Researcher: The nanobody covers a surface of helices, strands and loops on a Prevotellaceae demethylase, where hydrophobic side chains lie beside acidic and other polar ones.

The target is: MASIVRNEKGFKVIKIDRDELQQAVGSPGICDFCSDTPKEGYYIAVLNSWRCPVCYHEWIKHATYHKEDKPIEERNYEYMKEQLENNRNR

The starting nanobody is: QVQLAESGGGLVQPGGSLRLSCSASGGIDSLYNVGWYRQAPGKQRELVASIFFKLNTLTNYADSVKGRFTISRDNVEKRVYLEMNNLKPEDTAVYYCNAYGPFDRYWGQGTQVTVSS

Structure prediction before any mutation:
């Protein structure tokens, strides 16, 4: 099941299982960085990207939060939440 | 490492149109998004539009430009365009191309758009 992931840098992140991602938004269910097919991964709203655990944890180490990106991040995040909620309510 | 280049700015009368173009060194295919921000004198830089292409195609627009501006990707030319129609004086600003790569965020140098009688 999808769940919100907190991080010390303030990015909006959702942990989403591969099957749920595919059902909600029709994704092929591969990591957007390394092409692995993990059972679960992390949706990074500012990038509109789903990554395997290894690639997410590497990204978050080096990522810098930029306040100017907040509107994009928030729209992507709310869109993904809506898709996940719609999928659950079917 | 990635260098973004904007073009297409200029002076136009109210109601006119312009098309901005953004390209990236090494091409846009390695990027997660391309977007446009603008900054008018004395104001904070604000989002205008963005397009994402990794997970799925997703576009975003500021409320102030919806219905007038269109962002698109050209897969042949490897460019992102901002078509600006029905331009208003309040659209006057420096427009910056912006992108996320795998790790880094990149900005162009900006192109001036001036809407004046």
């Amino acid at each position: 099941m999808a769940s919100i992931v907190r991080n010390e840098k303030g990015f909006k992140v959702i942990k989403i299982d591969r099957d749920e991602l595919q059902q909600a938004v029709g994704s092929p269910g591969i990591c957007d960085f390394c092409s692995d097919t993990p059972k679960e991964g992390y949706y990074i709203a500012v990038l509109n990207s789903w990554r395997c655990p290894v690639c997410y944890h590497e990204w978050i180490k080096h990522a810098t939060y930029h306040k100017e990106d907040k509107p994009i991040e928030e729209r992507n995040y709310e869109y993904m939440k809506e898709q996940l909620e719609n999928n659950r309510n079917r | 490492q990635v260098q973004l280049a904007e073009s297409g700015g200029g002076l136009v009368q109210p109601g006119g149109s312009l098309r901005l173009s953004c390209s990236a060194s090494g091409g846009i295919d390695s990027l997660y998004n391309v977007g446009w921000y603008r900054q008018a004198p004395g104001k904070q830089r604000e989002l205008v539009a963005s397009i994402f292409f990794k997970l799925n195609t997703l576009t975003n627009y500021a409320d102030s430009v919806k219905g007038r501006f269109t962002i698109s990707r050209d897969n042949v030319e490897k460019r992102v365009y901002l078509e600006m129609n029905n331009l208003k004086p309040e659209d006057t600003a420096v427009y910056y191309c912006n992108a996320y790569g795998p790790f880094d965020r990149y900005w162009g140098q900006g192109t001036q758009v001036t809407v004046s009688s």

Modeller: Target and binder are modelled together, so every structure and binding outcome is computed, not measured. Numbering is sequential along each chain, not by an antibody scheme.

Researcher: Each design alters the nanobody and is compared with the best design so far. What do L58→Y in CDR2 and P102→I in CDR3 do?

Modeller: They are expected to hurt badly. L58 rests against target Y79, while P102 touches target F33 and hydrogen-bonds through its backbone to target R51. The variant has no reliable placement; losing proline's rigidity may contribute.

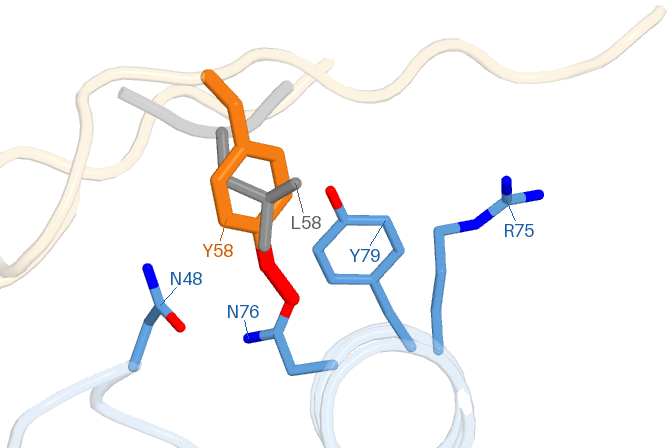
L58→Y near target N76 and Y79, with the old side chain gray, the new orange and target residues blue. Each close-up shows one of several predicted models, with close polar atoms joined by dashes; some don't hold up in repeat predictions, and the text doesn't count them.

Researcher: And L55→R in CDR2 with Y100→N in CDR3?

Modeller: Expect a far weaker binder, with no dependable pose. L55 lies against target L21, Y43 and N48; Y100 covers target V46 and L47 and hydrogen-bonds to D69. Polar replacements probably suit these largely hydrophobic patches poorly.

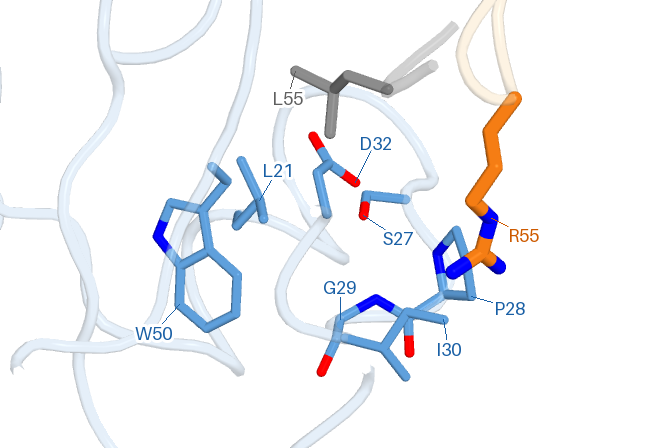
L55→R, laid onto the earlier pose, near target L21, D32 and W50.

Researcher: What about F52→M and N56→S, both in CDR2?

Modeller: These are expected to hurt greatly. F52 nestles among target L47, N48, I72 and N76, and N56 hydrogen-bonds to that N48. Without the ring and amide, no convincing complex emerges.

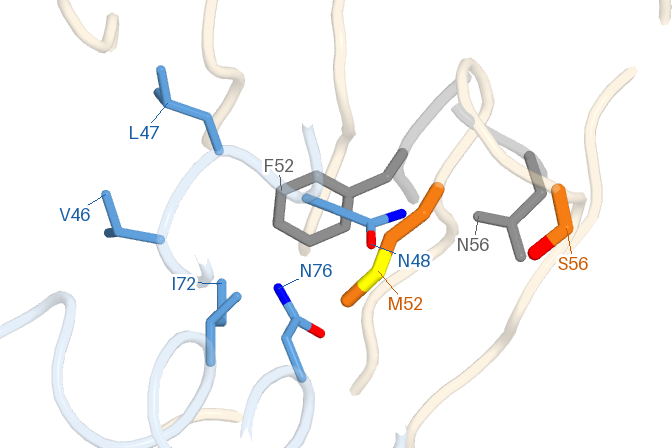
F52→M and N56→S near target L47, N48 and I72.

Researcher: How do F103→Y and R105→K fare in CDR3?

Modeller: Predicted binding is about unchanged, so the starting design stays. Tyrosine adds target W59 and H62 to the F33 contact. Lysine keeps the salt bridges to target E68 and D69 but loses the H66 hydrogen bond, and binder R45 loses its salt bridge. Gains and losses may cancel.

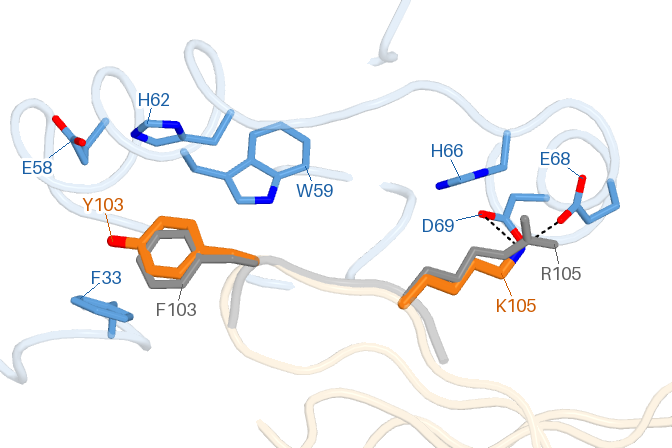
F103→Y and R105→K near target W59, H62, E68 and D69.

Researcher: Take S50→R and K54→R in CDR2.

Modeller: The pair is expected to help and is carried forward. R50 touches target I72, as serine does. R54 settles against target D32 and S49, where lysine only grazes D32, and its backbone bonds to target N48. Binder L55 also gains target S49 and W50, suggesting a better-seated loop.

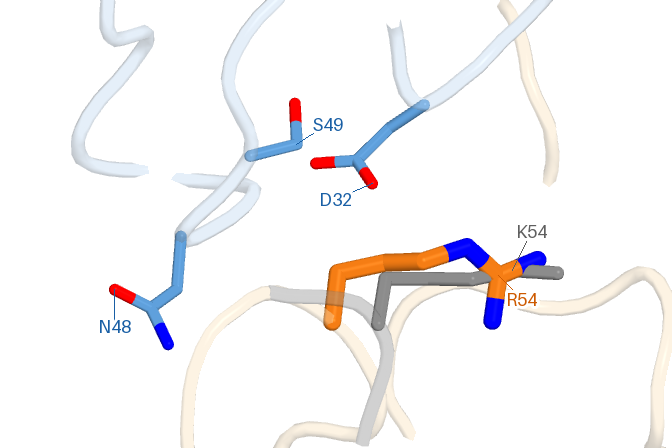
K54→R beside target D32, N48 and S49.

Researcher: From there, R50→A with F52→L?

Modeller: That is expected to be a much weaker binder, and its position is uncertain. Both original residues contact target I72, and smaller side chains may leave it poorly covered.

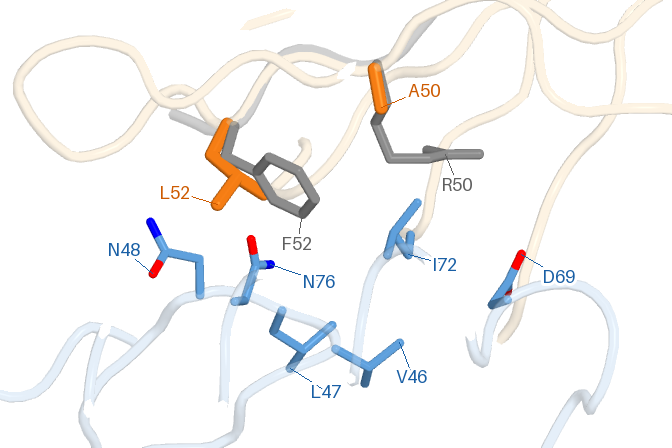
R50→A and F52→L, laid onto the earlier pose, near target L47 and I72.

Researcher: What about F52→Y with R105→W?

Modeller: They are expected to hurt severely, leaving no trustworthy pose. Tyrosine's hydroxyl may crowd the site between target L47 and I72, and tryptophan cannot form salt bridges with target E68 and D69.

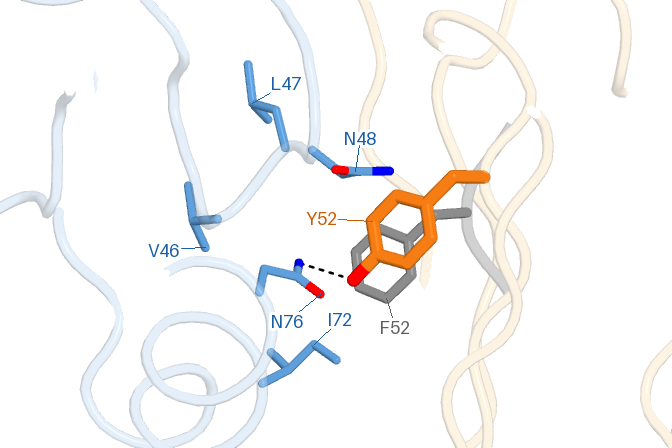
F52→Y near target L47, I72 and N76.

Researcher: And G101→L with F103→Y in CDR3?

Modeller: The prediction is a weaker binder. Glycine grazes target L47, whereas leucine finds no lasting partner. Y103 adds target H62, but binder L55 loses target S49 and W50. Since Y103 also appears in a neutral design, suspicion falls on leucine.

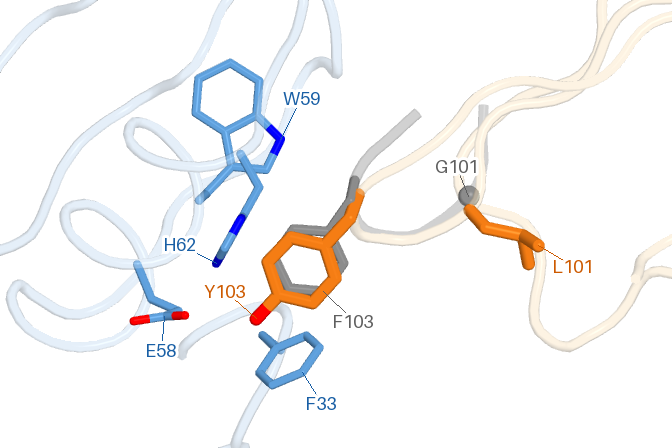
G101→L and F103→Y near target F33, W59 and H62.

Researcher: What happens with R54→K and F103→L?

Modeller: This is expected to be a stronger binder and becomes the best design so far. The restored lysine keeps target D32 and the backbone bond to N48, but loses S49. Leucine trades packing against target F33 and W59 for H62. These contacts don't readily explain the gain.

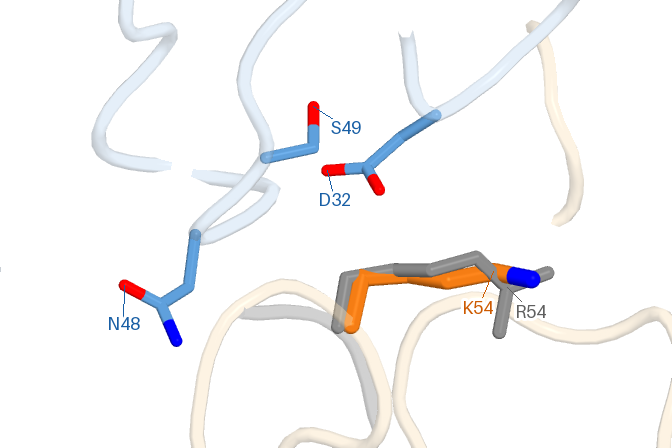
R54→K beside target D32, N48 and S49.

Researcher: How about P102→W and D104→H in CDR3?

Modeller: Both together are expected to hurt a great deal. Tryptophan spreads over target F33, R51 and W59 but loses the backbone bond to R51. Histidine gives up aspartate's hydrogen bond to target H66. Extra bulk apparently cannot replace those bonds.

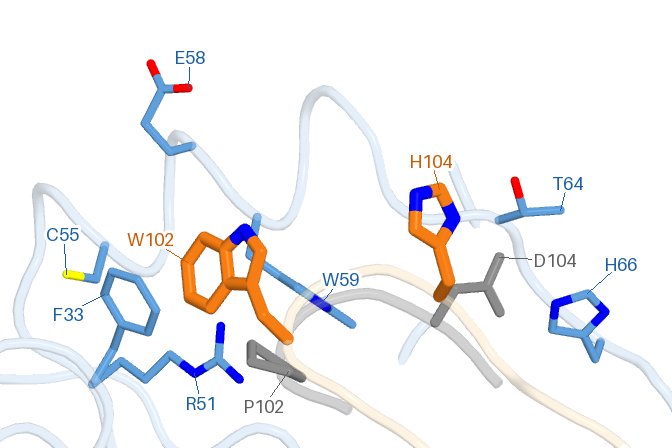
P102→W and D104→H near target F33, R51, W59 and H66.

Researcher: And K54→I with N56→M?

Modeller: These are expected to hurt. Isoleucine keeps lysine's contacts, though it puts a hydrocarbon beside the target's acidic D32. Methionine reaches target V25, Y43, Y79 and M80 but sacrifices the side-chain hydrogen bond to N48. Binder D104 also loses its bond to target H66.

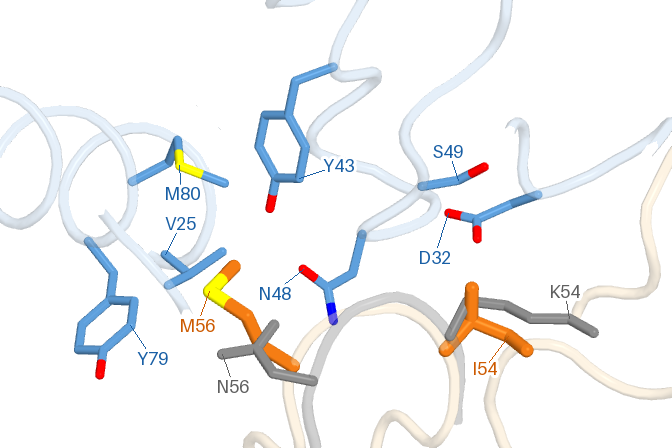
K54→I and N56→M near target V25, D32, N48 and M80.

Researcher: What about N33→S in CDR1 with L58→R?

Modeller: They are expected to help, making this the best design so far. N33 only brushes target V46 and L47, and serine has no stable contact. Arginine gives up packing on target N48, stays against Y79 and adds a hydrogen bond to N76. That bond plausibly helps, though neither substitution is tested alone.

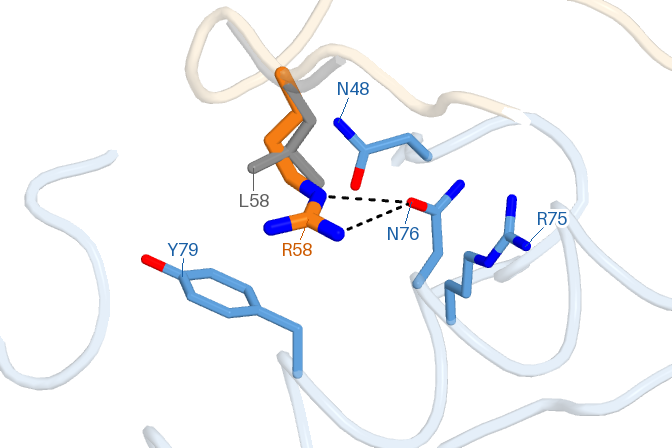
L58→R beside target N48, N76 and Y79.

Researcher: Then L55→Y with Y100→I?

Modeller: A far weaker binder is expected. Y55 gains hydrogen bonds to target D32 and the W50 backbone but leaves L21 and S49. I100 keeps only target L47, losing V46 and the D69 hydrogen bond. Binder F52 also slips off target L47, suggesting a disturbed hydrophobic centre.

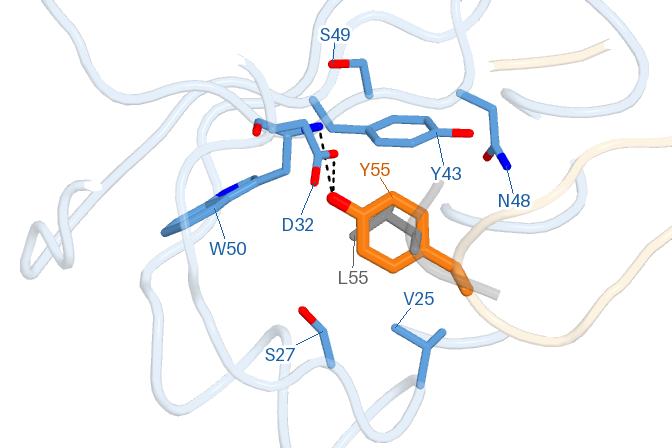
L55→Y near target S27, D32, Y43 and W50.

Researcher: How do R58→V and R105→Y do?

Modeller: They are expected to hurt heavily. Valine is too short to keep the bond to target N76 or the contact with Y79. Tyrosine hydrogen-bonds to target D69 but, being uncharged, forfeits both salt bridges.

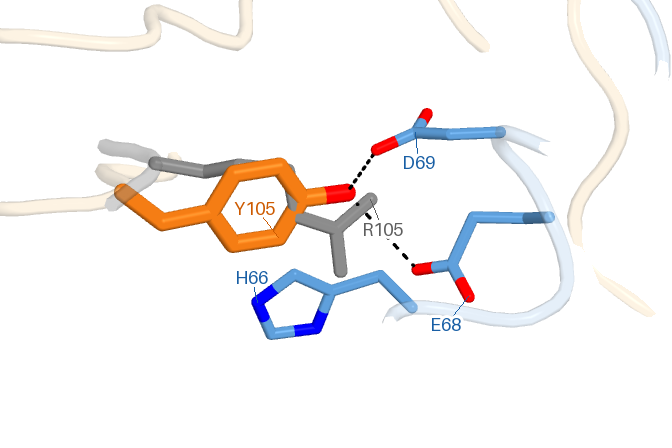
R105→Y beside target H66, E68 and D69.

Researcher: And N56→Y with R105→S?

Modeller: This design is expected to bind much more weakly. Tyrosine reaches target V25 and Y79, but the backbone bonds from binder positions 54 and 56 to target N48 disappear. Serine merely brushes target H66, leaving E68 and D69 without arginine's charge.

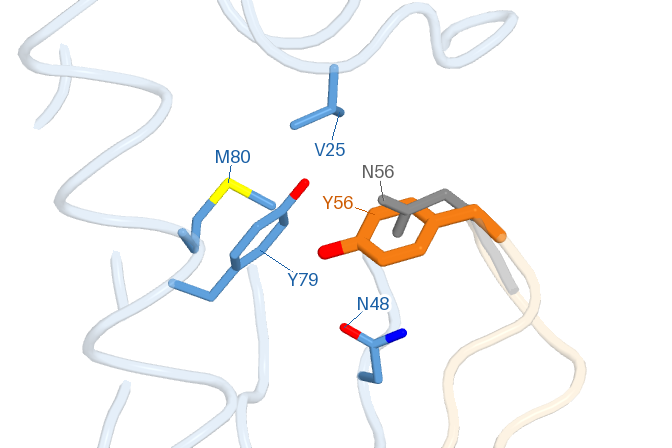
N56→Y near target V25, N48 and Y79.

Researcher: What about F52→K with K54→R?

Modeller: Expect them to hurt sharply; no credible pose remains. R54 features in an earlier improvement, so the likelier cause is placing a charge where phenylalanine meets target L47 and I72.

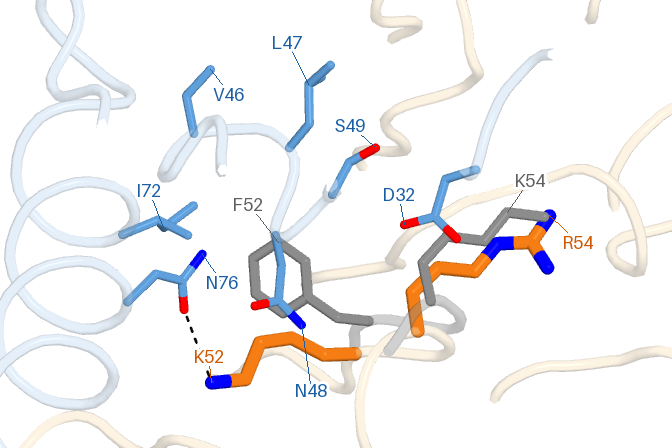
F52→K and K54→R near target D32, L47 and I72.

Researcher: And F52→K with D104→A?

Modeller: That is also expected to be a far weaker binder, with its placement unresolved. The ring is missing again, and alanine cannot make aspartate's hydrogen bond to target H66.

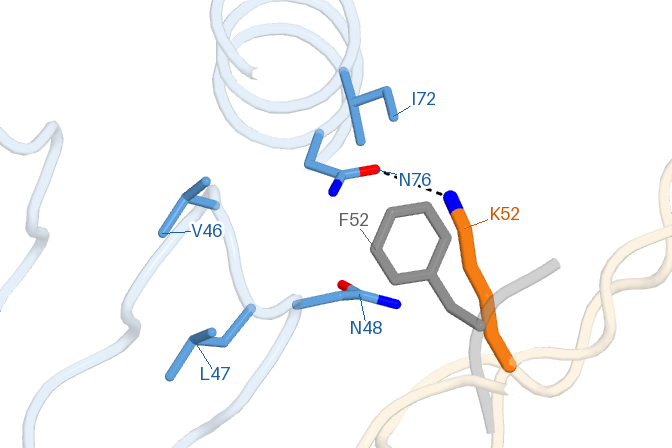
F52→K near target L47, N48 and I72.

Researcher: What do G101→A and P102→T do?

Modeller: They are expected to hurt greatly. Alanine grazes target L47 as glycine does. Threonine keeps target F33, but the backbone bond moves from R51 to W59, and binder Y32, K54 and L55 each lose a contact. The glycine and proline may set a loop shape that seats the whole nanobody.

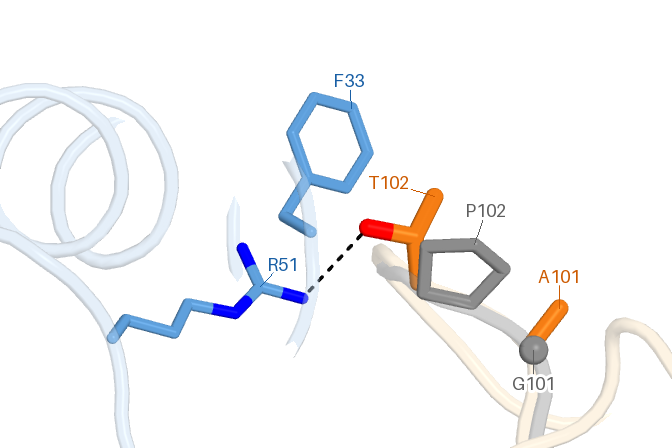
G101→A and P102→T near target F33 and R51.

Researcher: Which design comes out best overall?

Modeller: The one carrying N33→S, S50→R, L58→R and F103→L. It has a confidently modelled interface and is expected to be a far stronger binder than the start.

Its sequence is: QVQLAESGGGLVQPGGSLRLSCSASGGIDSLYSVGWYRQAPGKQRELVARIFFKLNTRTNYADSVKGRFTISRDNVEKRVYLEMNNLKPEDTAVYYCNAYGPLDRYWGQGTQVTVSS

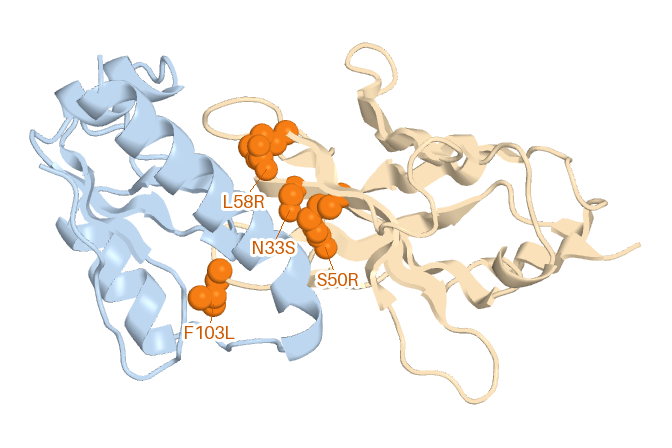
The final complex, with target pale blue, binder pale orange and side chains differing from the start as orange spheres.

Researcher: What does this target want from a binder?

Modeller: Substitutions come in pairs, so individual roles are inferred. The predictions favor a hydrophobic centre: binder F52 against target L47 and I72, L55 against target L21 and Y43, and Y100 covering target V46 and L47 while bonding to D69.

Around it, they favor a positive side chain at binder position 105 for target E68 and D69, D104 for target H66, R58 for target N76 and Y79, and CDR2 backbone bonds to target N48. The best design also has arginine at 50 and leucine at 103, and retains Y32 against target D32 and R51.

They argue against replacing binder F52, removing the charge at 105, disturbing G101 and P102, or adding bulk at the cost of existing hydrogen bonds.